# Mutating a nanobody against a Corynebacterium sensor histidine kinase

A lone phenylalanine was the only aromatic residue in the binding site on this target, a sensor histidine kinase from Corynebacterium. It lay on a face built mostly of β-strands, among acidic, polar and aliphatic side chains.

The target sequence, possibly a single domain of the protein: TPRRTLPEQVRALAQSAQDRQRALGEPLEVQVNVVDVVGPAAEVVERVVREGLSNVVRHAHASKAVVTVDKLGDTVTVDVFDNGRGMSGKEGFGLRGLRARVEEAGGELSVEGNVLAATLPIQRKEAP

The starting nanobody: EVQLVESGGGLVQAGGSLRLSCVASGIDIDRNLMAWYRQPPGNERDWVATIGKSFVLYADSVKGRFTVSRDNAKNTLYLQMNSLEPEDTATYYCWDSRYSIWGQGTLVTVSS

Predicted complex (target, then binder):
Amino acid sequence: TPRRTLPEQVRALAQSAQDRQRALGEPLEVQVNVVDVVGPAAEVVERVVREGLSNVVRHAHASKAVVTVDKLGDTVTVDVFDNGRGMSGKEGFGLRGLRARVEEAGGELSVEGNVLAATLPIQRKEAP
Amino acid sequence: EVQLVESGGGLVQAGGSLRLSCVASGIDIDRNLMAWYRQPPGNERDWVATIGKSFVLYADSVKGRFTVSRDNAKNTLYLQMNSLEPEDTATYYCWDSRYSIWGQGTLVTVSS
């Protein structure tokens, strides 16, 4: 089976979130703006998107979400935004685990209201 | 140091217009996900609008009346507010996702 690229993985996550919400009678449109990322960072990006969209589906009461993955020099940025009521500032178990994964990869996770955002290096910083 | 400074607030009659500015220093806002929030007197902070690299989205209560833009040369985020209503009275805040920082806010008062 051919390996899916990060954009293909993100589009699949977006489609899954949309399908779930349509079946529940709470339609959600997910816009995807994703550049390809290869290497170790891609797995972390996928996890951020998965957790972000899971939070949108579970908590936001949103009709629109936007997933953006971009490269900025030697770093990758990923944002999951929704137009819902947002998080009330408390991290649940999923977000704490995600923060640990992002930090382990050398990045930072930011959570505010209706935004989940991460910045991480394209390559993990390796010990010699 | 990283700083956001909002300006442009004031008193305006219902139906009027204002343009708010959020000047960033110490960061480059070109691609950042940034947002406007507002806090009505005595109430919780509400989301107003978000601008990302490839999108702009608005809360339903302001859609069609408010427009977000940014000027990368001036490192400034704008909120154009038209057809203002008394319910738009609030302190307006600018927020940046990369540094998770807020400005100090600018007060908008809309009178009947």
């Amino acid at each position: 089976t051919p390996r899916r690229t990060l954009p293909e993985q993100v589009r699949a996550l977006a489609q899954s979130a949309q399908d779930r919400q349509r079946a529940l009678g709470e339609p959600l449109e997910v816009q995807v703006n994703v550049v390809d990322v290869v290497g170790p960072a891609a797995e972390v990006v996928e996890r951020v998107v998965r957790e972000g969209l899971s939070n949108v589906v579970r908590h936001a009461h949103a009709s629109k979400a936007v997933v953006t993955v971009d490269k900025l020099g030697d770093t990758v940025t990923v944002d999951v935004f929704d137009n819902g009521r947002g998080m009330s500032g408390k991290e649940g178990f999923g977000l704490r685990g995600l923060r640990a994964r992002v930090e382990e990869a050398g990045g930072e996770l930011s959570v505010e209201g209706n935004v989940l955002a991460a910045t991480l290096p394209i390559q993990r910083k390796e010990a010699p | 140091e990283v700083q956001l400074v909002e300006s442009g607030g004031g008193l305006v009659q219902a139906g009027g217009s204002l343009r708010l500015s959020c000047v960033a220093s110490g960061i480059d806002i070109d691609r950042n996900l940034m947002a406007w929030y507002r806090q009505p007197p005595g109430n919780e902070r509400d989301w107003v609008a978000t601008i990302g690299k490839s999108f702009v989205l608005y809360a339903d209560s302001v859609k069609g009346r408010f427009t977000v833009s940014r000027d990368n040369a001036k490192n400034t985020l704008y909120l154009q507010m038209n057809s203002l209503e008394p319910e738009d009275t609030a302190t307006y805040y600018c927020w940046d996702s990369r540094y998770s920082i807020w400005g100090q806010g600018t007060l908008v008062t809309v009178s009947s």

Every structure and outcome described here was computed rather than measured, with each effect judged from how a predicted complex was rated at its interface. Residues are numbered sequentially along each chain, not by an antibody scheme. Each mutant was made from, and compared with, the best design so far, called the working design.

## p.Arg98Met

Arg98, in CDR3 of the starting nanobody, rested against target Thr77. Methionine offered a similarly flexible chain without the charge. The mutant came out far behind in the prediction and could not be placed reliably on the target. The charge may have mattered on this acidic face, although the arginine had shown no salt bridge.

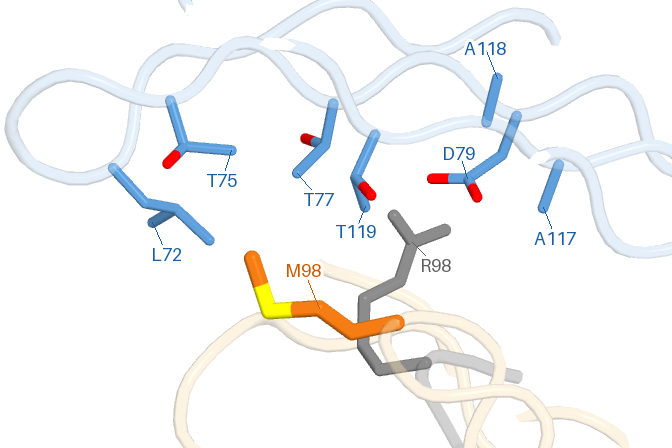
The p.Arg98Met site near target Leu72, Thr77 and Thr119, with the old side chain in gray, the new one in orange and target residues in blue. Dashes in these pictures mark polar contacts in a single prediction; the description keeps to bonds found in a majority of the models.

## p.Arg31Ile/p.Ser97Thr

Arg31 in CDR1 formed a salt bridge with target Asp70, and Ser97 in CDR3 made a backbone hydrogen bond to target Ser110. With β-branched residues at both positions, the modelled interaction got much weaker. No dependable binding geometry emerged. Isoleucine could not have kept the salt bridge, but this mutant alone could not apportion the blame.

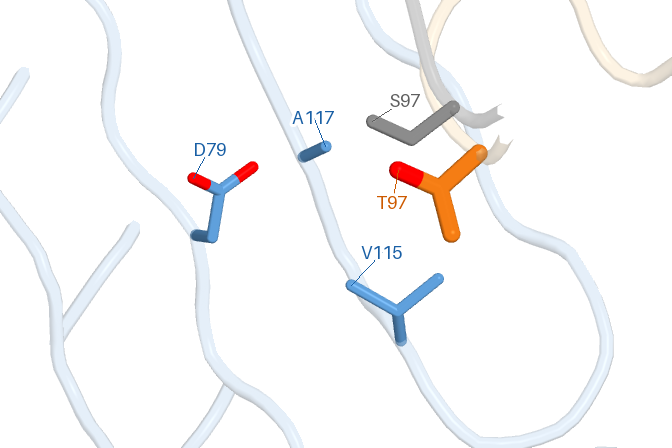
The p.Ser97Thr mutation beside target Asp79, Val115 and Ala117.

## p.Thr50Ser/p.Ser97Lys

Thr50 in CDR2 touched the target's phenylalanine, Phe81. It lost a methyl group, while binder Ser97, the backbone partner of target Ser110, became a long, charged lysine. The pair underperformed badly in silico, leaving the nanobody's position uncertain. Lost packing, crowding around the lysine, or both could have been responsible.

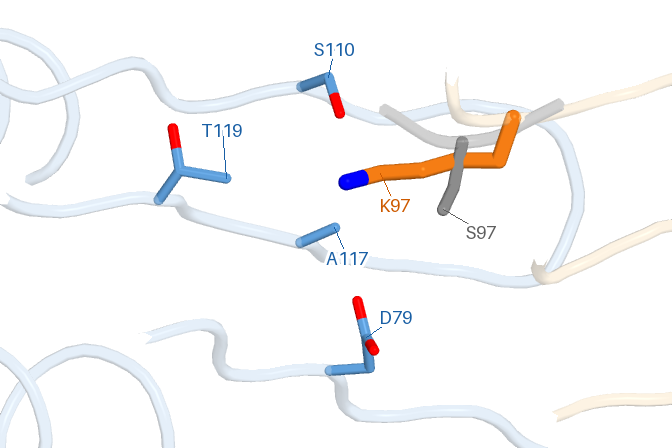
The p.Ser97Lys mutation with target Asp79, Ser110, Ala117 and Thr119.

## p.Arg31Ile

Here binder Arg31, the salt-bridge partner of target Asp70, was changed to isoleucine on its own. Predicted affinity decreased, and again the complex had no trustworthy arrangement. The loss was smaller than with p.Arg31Ile/p.Ser97Thr, suggesting that threonine at binder position 97 had added a cost of its own.

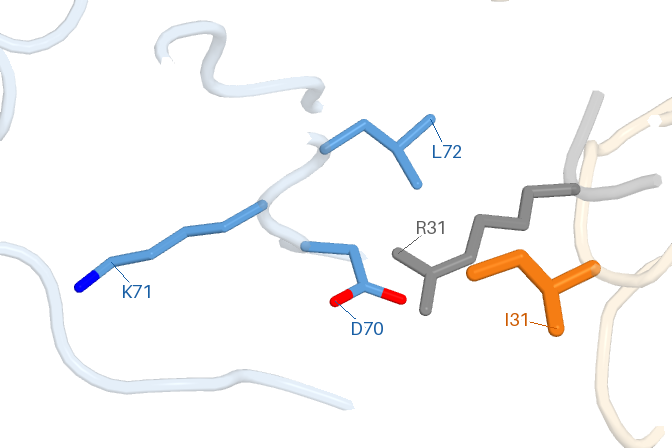
The p.Arg31Ile mutation near target Asp70, Lys71 and Leu72.

## p.Phe55Trp

Phe55 in CDR2 lay against target Val66 and Phe81. Enlarging its ring to tryptophan was predicted to be harmless but brought no advantage, and the mutation was not kept. Tryptophan touched the same residues, while framework Trp102 gained a hydrogen bond to target Glu112. The larger ring apparently fitted without finding anything more to grip.

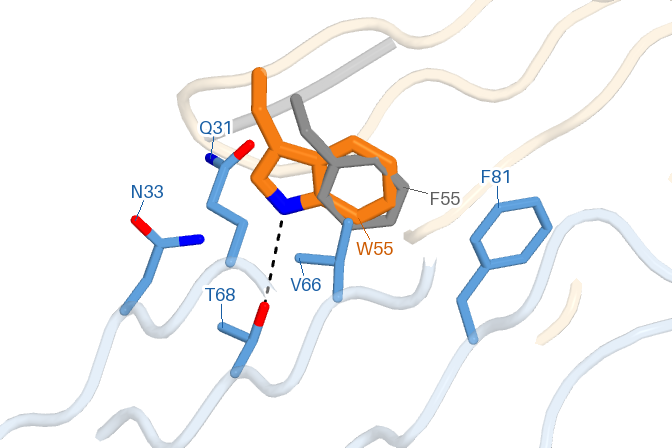
The p.Phe55Trp mutation among target Gln31, Asn33, Val66, Thr68 and Phe81.

## p.Arg31Met

Methionine, unbranched and closer to arginine in shape than isoleucine is, replaced binder Arg31 opposite target Asp70. This mutant came out behind in the prediction. Met31 made no lasting contact with the target. Since both hydrophobic replacements lost ground, arginine's charged tip was probably what the starting design needed here.

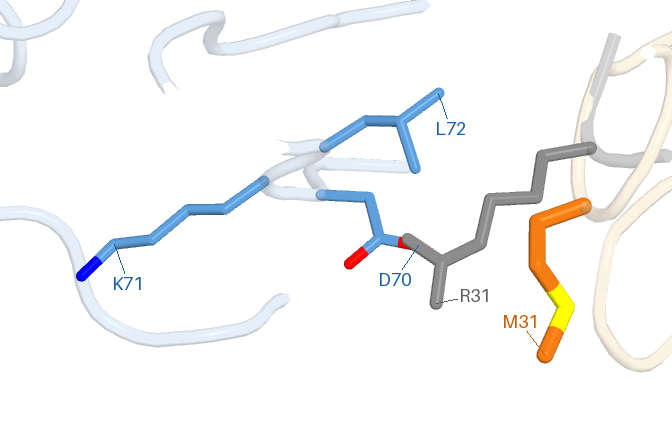
The p.Arg31Met mutation with target Asp70, Lys71 and Leu72.

## p.Arg98Lys

Binder Arg98, which leaned on target Thr77, was exchanged for lysine, preserving the positive charge. The modelled interaction got weaker. Lys98 lay against target Thr119 instead. Lysine cost less than methionine had, so charge may have supplied part of arginine's value, with its reach or flat guanidinium group supplying the rest.

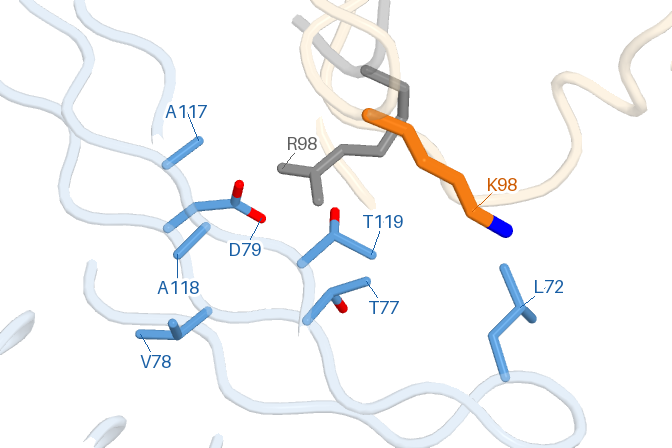
The p.Arg98Lys mutation near target Leu72, Thr77, Asp79 and Thr119.

## p.Leu33Thr

Leu33 in CDR1 touched target Asp79 and Val115, placing a hydrocarbon side chain beside a carboxylate. With the smaller, polar threonine there, the mutant outperformed the starting nanobody in silico and became the working design.

Thr33 hydrogen-bonded to target Asp79 and nestled against both it and Phe81. Elsewhere, binder Ala35 reached target Phe81, binder Ser54 made a backbone hydrogen bond to target Gln31, and binder Leu57 met target Asp82. Binder Trp47 and Phe55 both lost touch with target Phe81. Giving the aspartate a polar partner plausibly helped, though the wider rearrangement may have contributed.

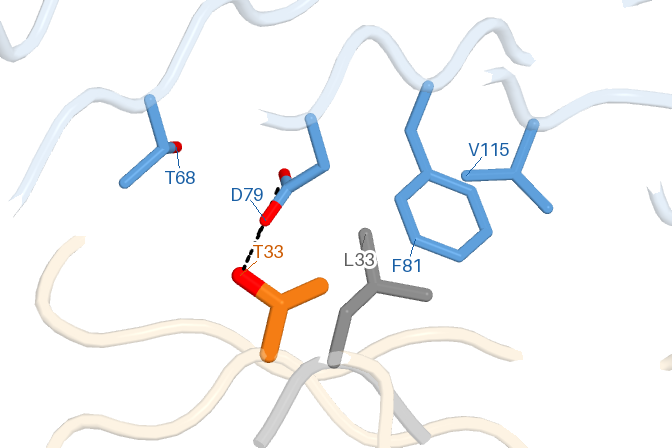
The p.Leu33Thr mutation with target Thr68, Asp79, Phe81 and Val115.

## p.Gly52His

Gly52 in CDR2 had no side chain and no consistent contact with the target. When it became histidine, predicted affinity increased, and the mutation joined p.Leu33Thr in the working design.

His52 lay across target Thr68, Asp79 and Phe81. Binder Arg31 gained contact with target Leu72, and binder Lys53 formed a salt bridge with target Asp70, as it had at the start. Binder Thr33 kept its hydrogen bond but shifted its packing to target Val115, and binder Ala35 left target Phe81. The imidazole probably filled a vacant space, where a ring that is both polar and aromatic suited the mixed surroundings.

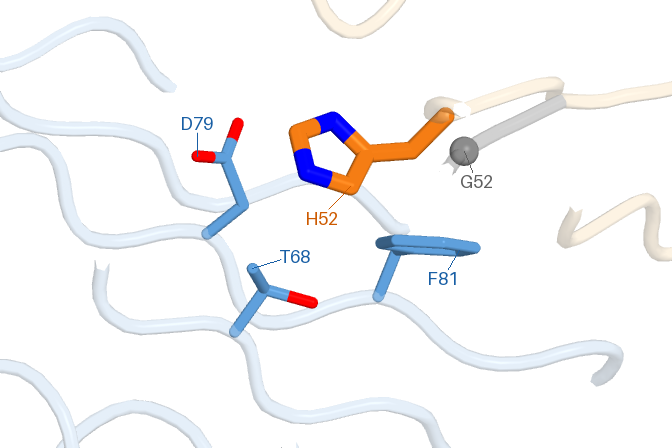
The p.Gly52His mutation facing target Thr68, Asp79 and Phe81.

## p.Thr50Phe

Binder Thr50, in contact with target Phe81, was replaced by a much bulkier phenylalanine. The mutation was predicted to be very harmful. Phe50 still touched target Phe81, but binder His52 lost its packing against that ring and against target Asp79, and binder Thr33 left target Val115. Gains elsewhere, including a hydrogen bond from binder Ser100 to target Ser110, did not compensate. The new ring seems to have crowded the histidine out of place.

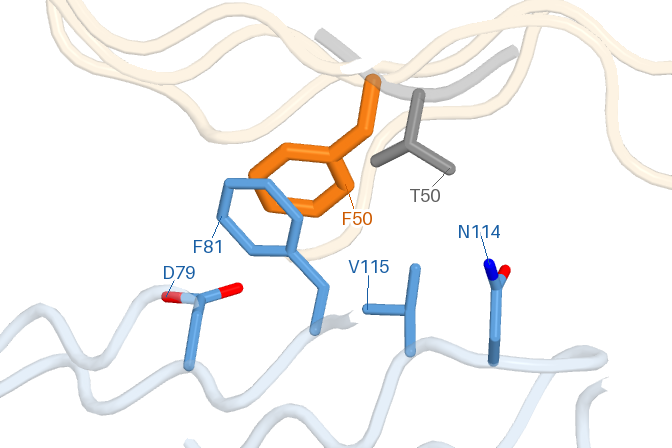
The p.Thr50Phe mutation beside target Asp79, Phe81, Asn114 and Val115.

## p.Thr33Ser/p.Leu57Met

Binder Thr33 hydrogen-bonded to target Asp79 and touched Val115, while Leu57 in CDR2 sat against target Lys64, Phe81, Asp82 and Asn83. With serine and methionine in their places, the mutant underperformed the working design in silico.

Ser33 kept the hydrogen bond but lost target Val115, which binder Thr50 picked up. Met57 retained leucine's partners and added target Ala65 and Val66. Wider contact was therefore no guarantee of improvement. The missing methyl group or the cost of ordering a flexible methionine might explain the loss.

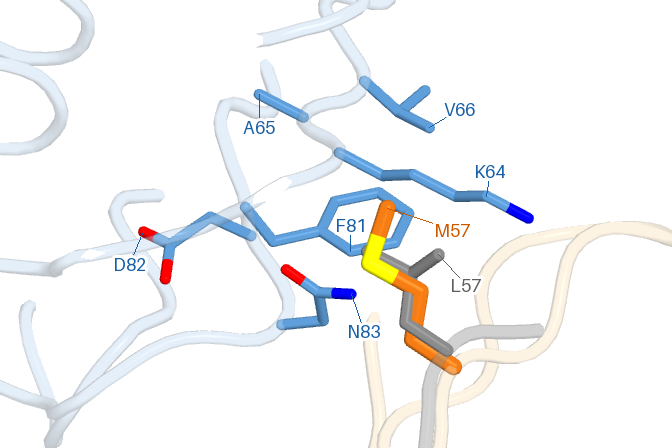
The p.Leu57Met mutation among target Lys64, Ala65, Val66, Phe81, Asp82 and Asn83.

## p.Lys53Arg/p.Ser97Leu

Lys53 in CDR2, paired with target Asp70, became arginine, and binder Ser97, linked to target Ser110 by a backbone hydrogen bond, became leucine. Predicted affinity decreased sharply, and no credible docked arrangement was found. Every mutant with a larger residue at binder position 97 had fared very poorly, hinting at limited room, but each had also carried a second mutation.

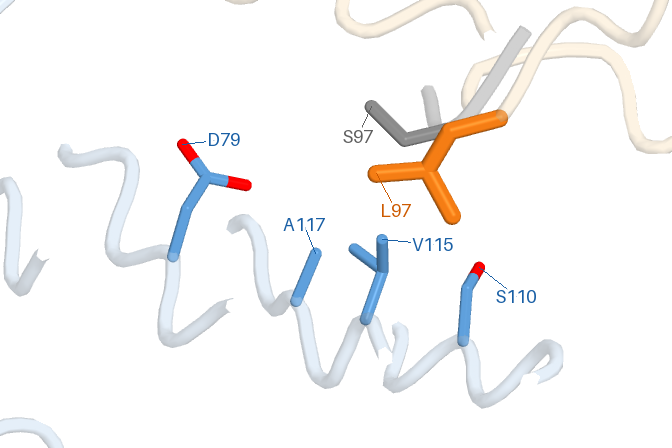
The p.Ser97Leu mutation with target Asp79, Ser110, Val115 and Ala117.

## p.Thr33Tyr/p.Phe55Met

This mutant put a ring at binder position 33, where threonine contacted target Asp79 and Val115. It also removed the ring of binder Phe55, which by now lay on target Gln31, Asn33 and Val66. It came out far behind in the prediction, with its placement unresolved. Tyrosine may have been too large, or methionine a poor substitute for a flat ring.

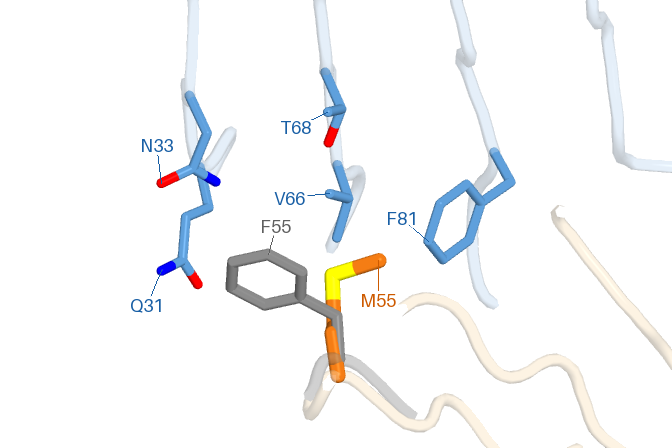
The p.Phe55Met mutation, overlaid on the working design's pose, near target Gln31, Asn33, Val66, Thr68 and Phe81.

## p.Thr33Leu/p.Phe55Tyr

Binder Thr33 reverted to leucine, giving up its hydrogen bond to target Asp79. Binder Phe55, on target Gln31, Asn33 and Val66, gained a hydroxyl group. The modelled interaction got stronger, and this mutant became the working design.

Leu33 packed against target Asp79, Phe81 and Val115. Tyr55 kept phenylalanine's partners and extended to target Thr68 and Phe81. Binder His52 now hydrogen-bonded to target Thr68 and Asp79, and binder Lys53 also touched that threonine. One reading is that histidine had taken over as the aspartate's polar partner, freeing position 33 for hydrophobic packing. Neither mutation was tested alone in this background, so the credit belonged to the pair.

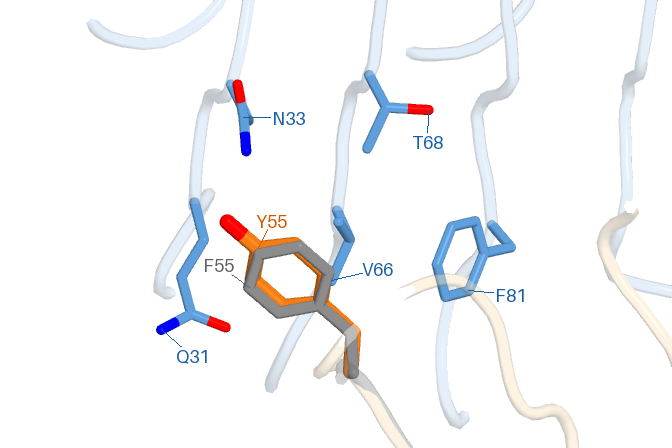
The p.Phe55Tyr mutation with target Gln31, Asn33, Val66, Thr68 and Phe81.

## p.Tyr55Trp/p.Trp95Arg

Binder Tyr55 spanned target Gln31, Asn33, Val66, Thr68 and Phe81, while Trp95 in CDR3 covered target Ser110, Glu112 and Val115. Changing them to tryptophan and arginine was predicted to be severely harmful.

Trp55 no longer reached target Thr68 or Phe81. Arg95 formed a salt bridge with target Glu112 but lost the other partners. Framework Tyr37 lost its packing on that glutamate and its hydrogen bond to the glutamate's backbone. Binder His52 lost its bond to target Thr68, although binder Ser100 gained one to target Ser110. The new charge pair apparently could not repay these losses.

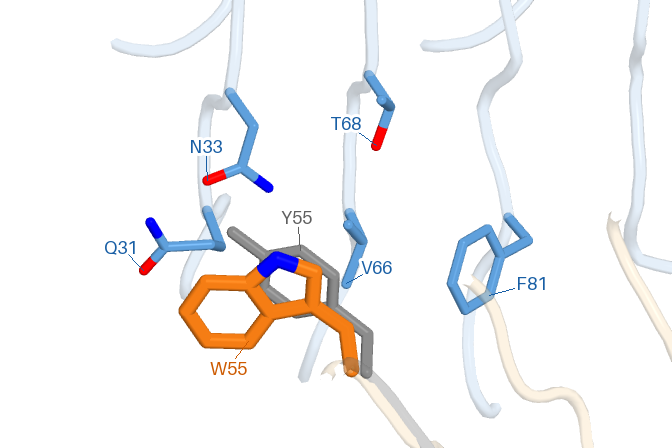
The p.Tyr55Trp mutation beside target Gln31, Asn33, Val66, Thr68 and Phe81.

## p.His52Leu/p.Trp95Arg

Binder His52, hydrogen-bonded to target Thr68 and Asp79, became leucine, and arginine again replaced binder Trp95 over target Ser110, Glu112 and Val115. Predicted affinity decreased.

Leu52 preserved histidine's packing but could not form its hydrogen bonds, and binder Lys53 slipped off target Thr68. Arg95 again paired with target Glu112 while binder Tyr37 lost hold of it. That recurrence suggested that arginine displaced the tyrosine, though its share of either outcome was not isolated.

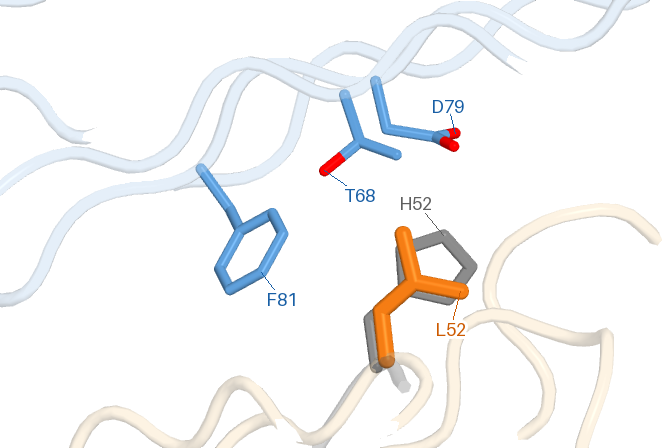
The p.His52Leu mutation facing target Thr68, Asp79 and Phe81.

## p.Leu57Thr

Binder Leu57, seated against target Lys64, Phe81, Asp82 and Asn83, was shortened to threonine. The mutant underperformed by a wide margin in silico and yielded no reliable complex. Threonine probably offered too little nonpolar surface to span the target's aromatic ring and the hydrocarbon stem of its lysine.

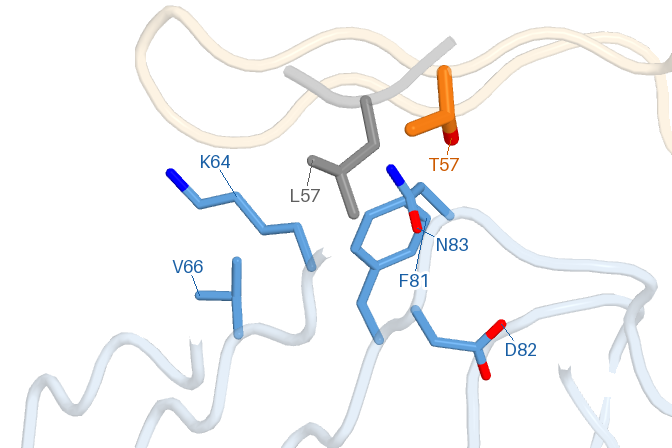
The p.Leu57Thr mutation among target Lys64, Val66, Phe81, Asp82 and Asn83.

## p.Leu57Gln

Glutamine, longer than threonine and tipped with an amide, replaced the same leucine beside target Lys64 and Phe81. The modelled interaction got far weaker, and the binding geometry was too uncertain to interpret. With both polar replacements faring so poorly, hydrophobic character seemed to matter more than length alone.

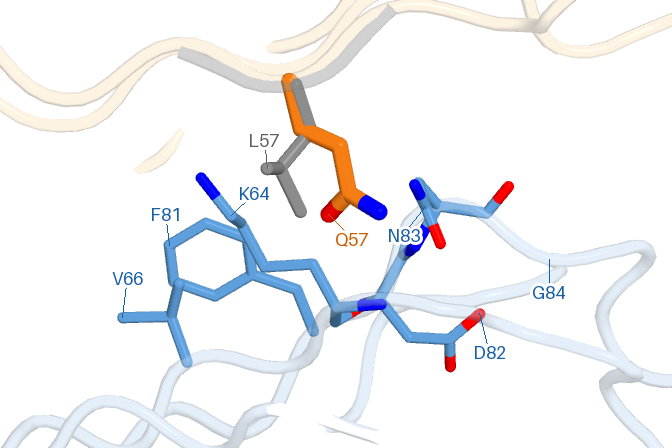
The p.Leu57Gln mutation, overlaid on the working design's pose, near target Lys64, Val66, Phe81, Asp82 and Asn83.

## The design carrying p.Gly52His/p.Phe55Tyr

The best design overall was the one produced by p.Thr33Leu/p.Phe55Tyr. Because binder position 33 had returned to leucine, it differed from the start only by p.Gly52His/p.Phe55Tyr. It came out far ahead of the starting nanobody in the prediction, with a confidently modelled interface.

Its sequence: EVQLVESGGGLVQAGGSLRLSCVASGIDIDRNLMAWYRQPPGNERDWVATIHKSYVLYADSVKGRFTVSRDNAKNTLYLQMNSLEPEDTATYYCWDSRYSIWGQGTLVTVSS

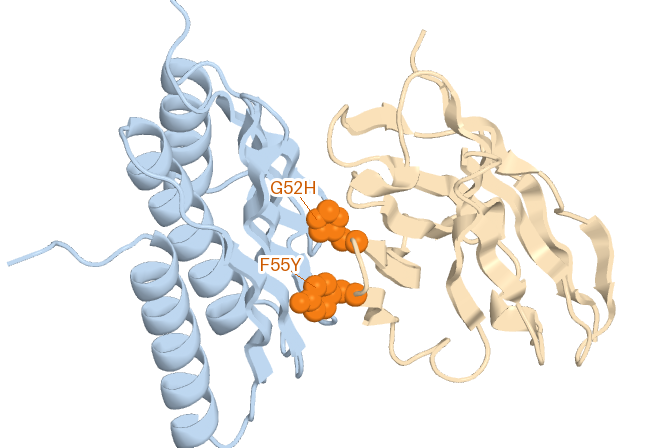
The whole final complex, with the target in pale blue, the nanobody in pale orange and the side chains that differ from the start as orange spheres.

## What the predictions favored

The predictions favored surrounding target Phe81 with binder Leu33, Thr50, His52, Tyr55 and Leu57. Position 57 needed a hydrophobic side chain, position 50 a compact one, and position 52 did best with a polar ring able to bond to target Thr68 and Asp79. An aromatic residue suited position 55. Position 33 appeared to depend on context, with threonine preferred at first and leucine fitting alongside His52 and Tyr55.

Around this core, the best design kept binder Tyr37, Trp95 and Trp102 against target Glu112, binder Trp47 on target Asn83 and Asn114, and binder Lys53 paired with target Asp70. It also retained the small binder Ser97 beside target Ser110. Arginine was favored at binder positions 31 and 98 in the starting design, although the final contacts explained this poorly: Arg31 only touched target Leu72, and Arg98 had no steady partner.

The predictions argued against polar residues at binder position 57, a bulky ring at 50 and replacement of either arginine. Less certainly, because the evidence came from double mutants, they also argued against enlarging Ser97, placing tyrosine at 33 and trading the broad packing of Trp95 for a salt bridge.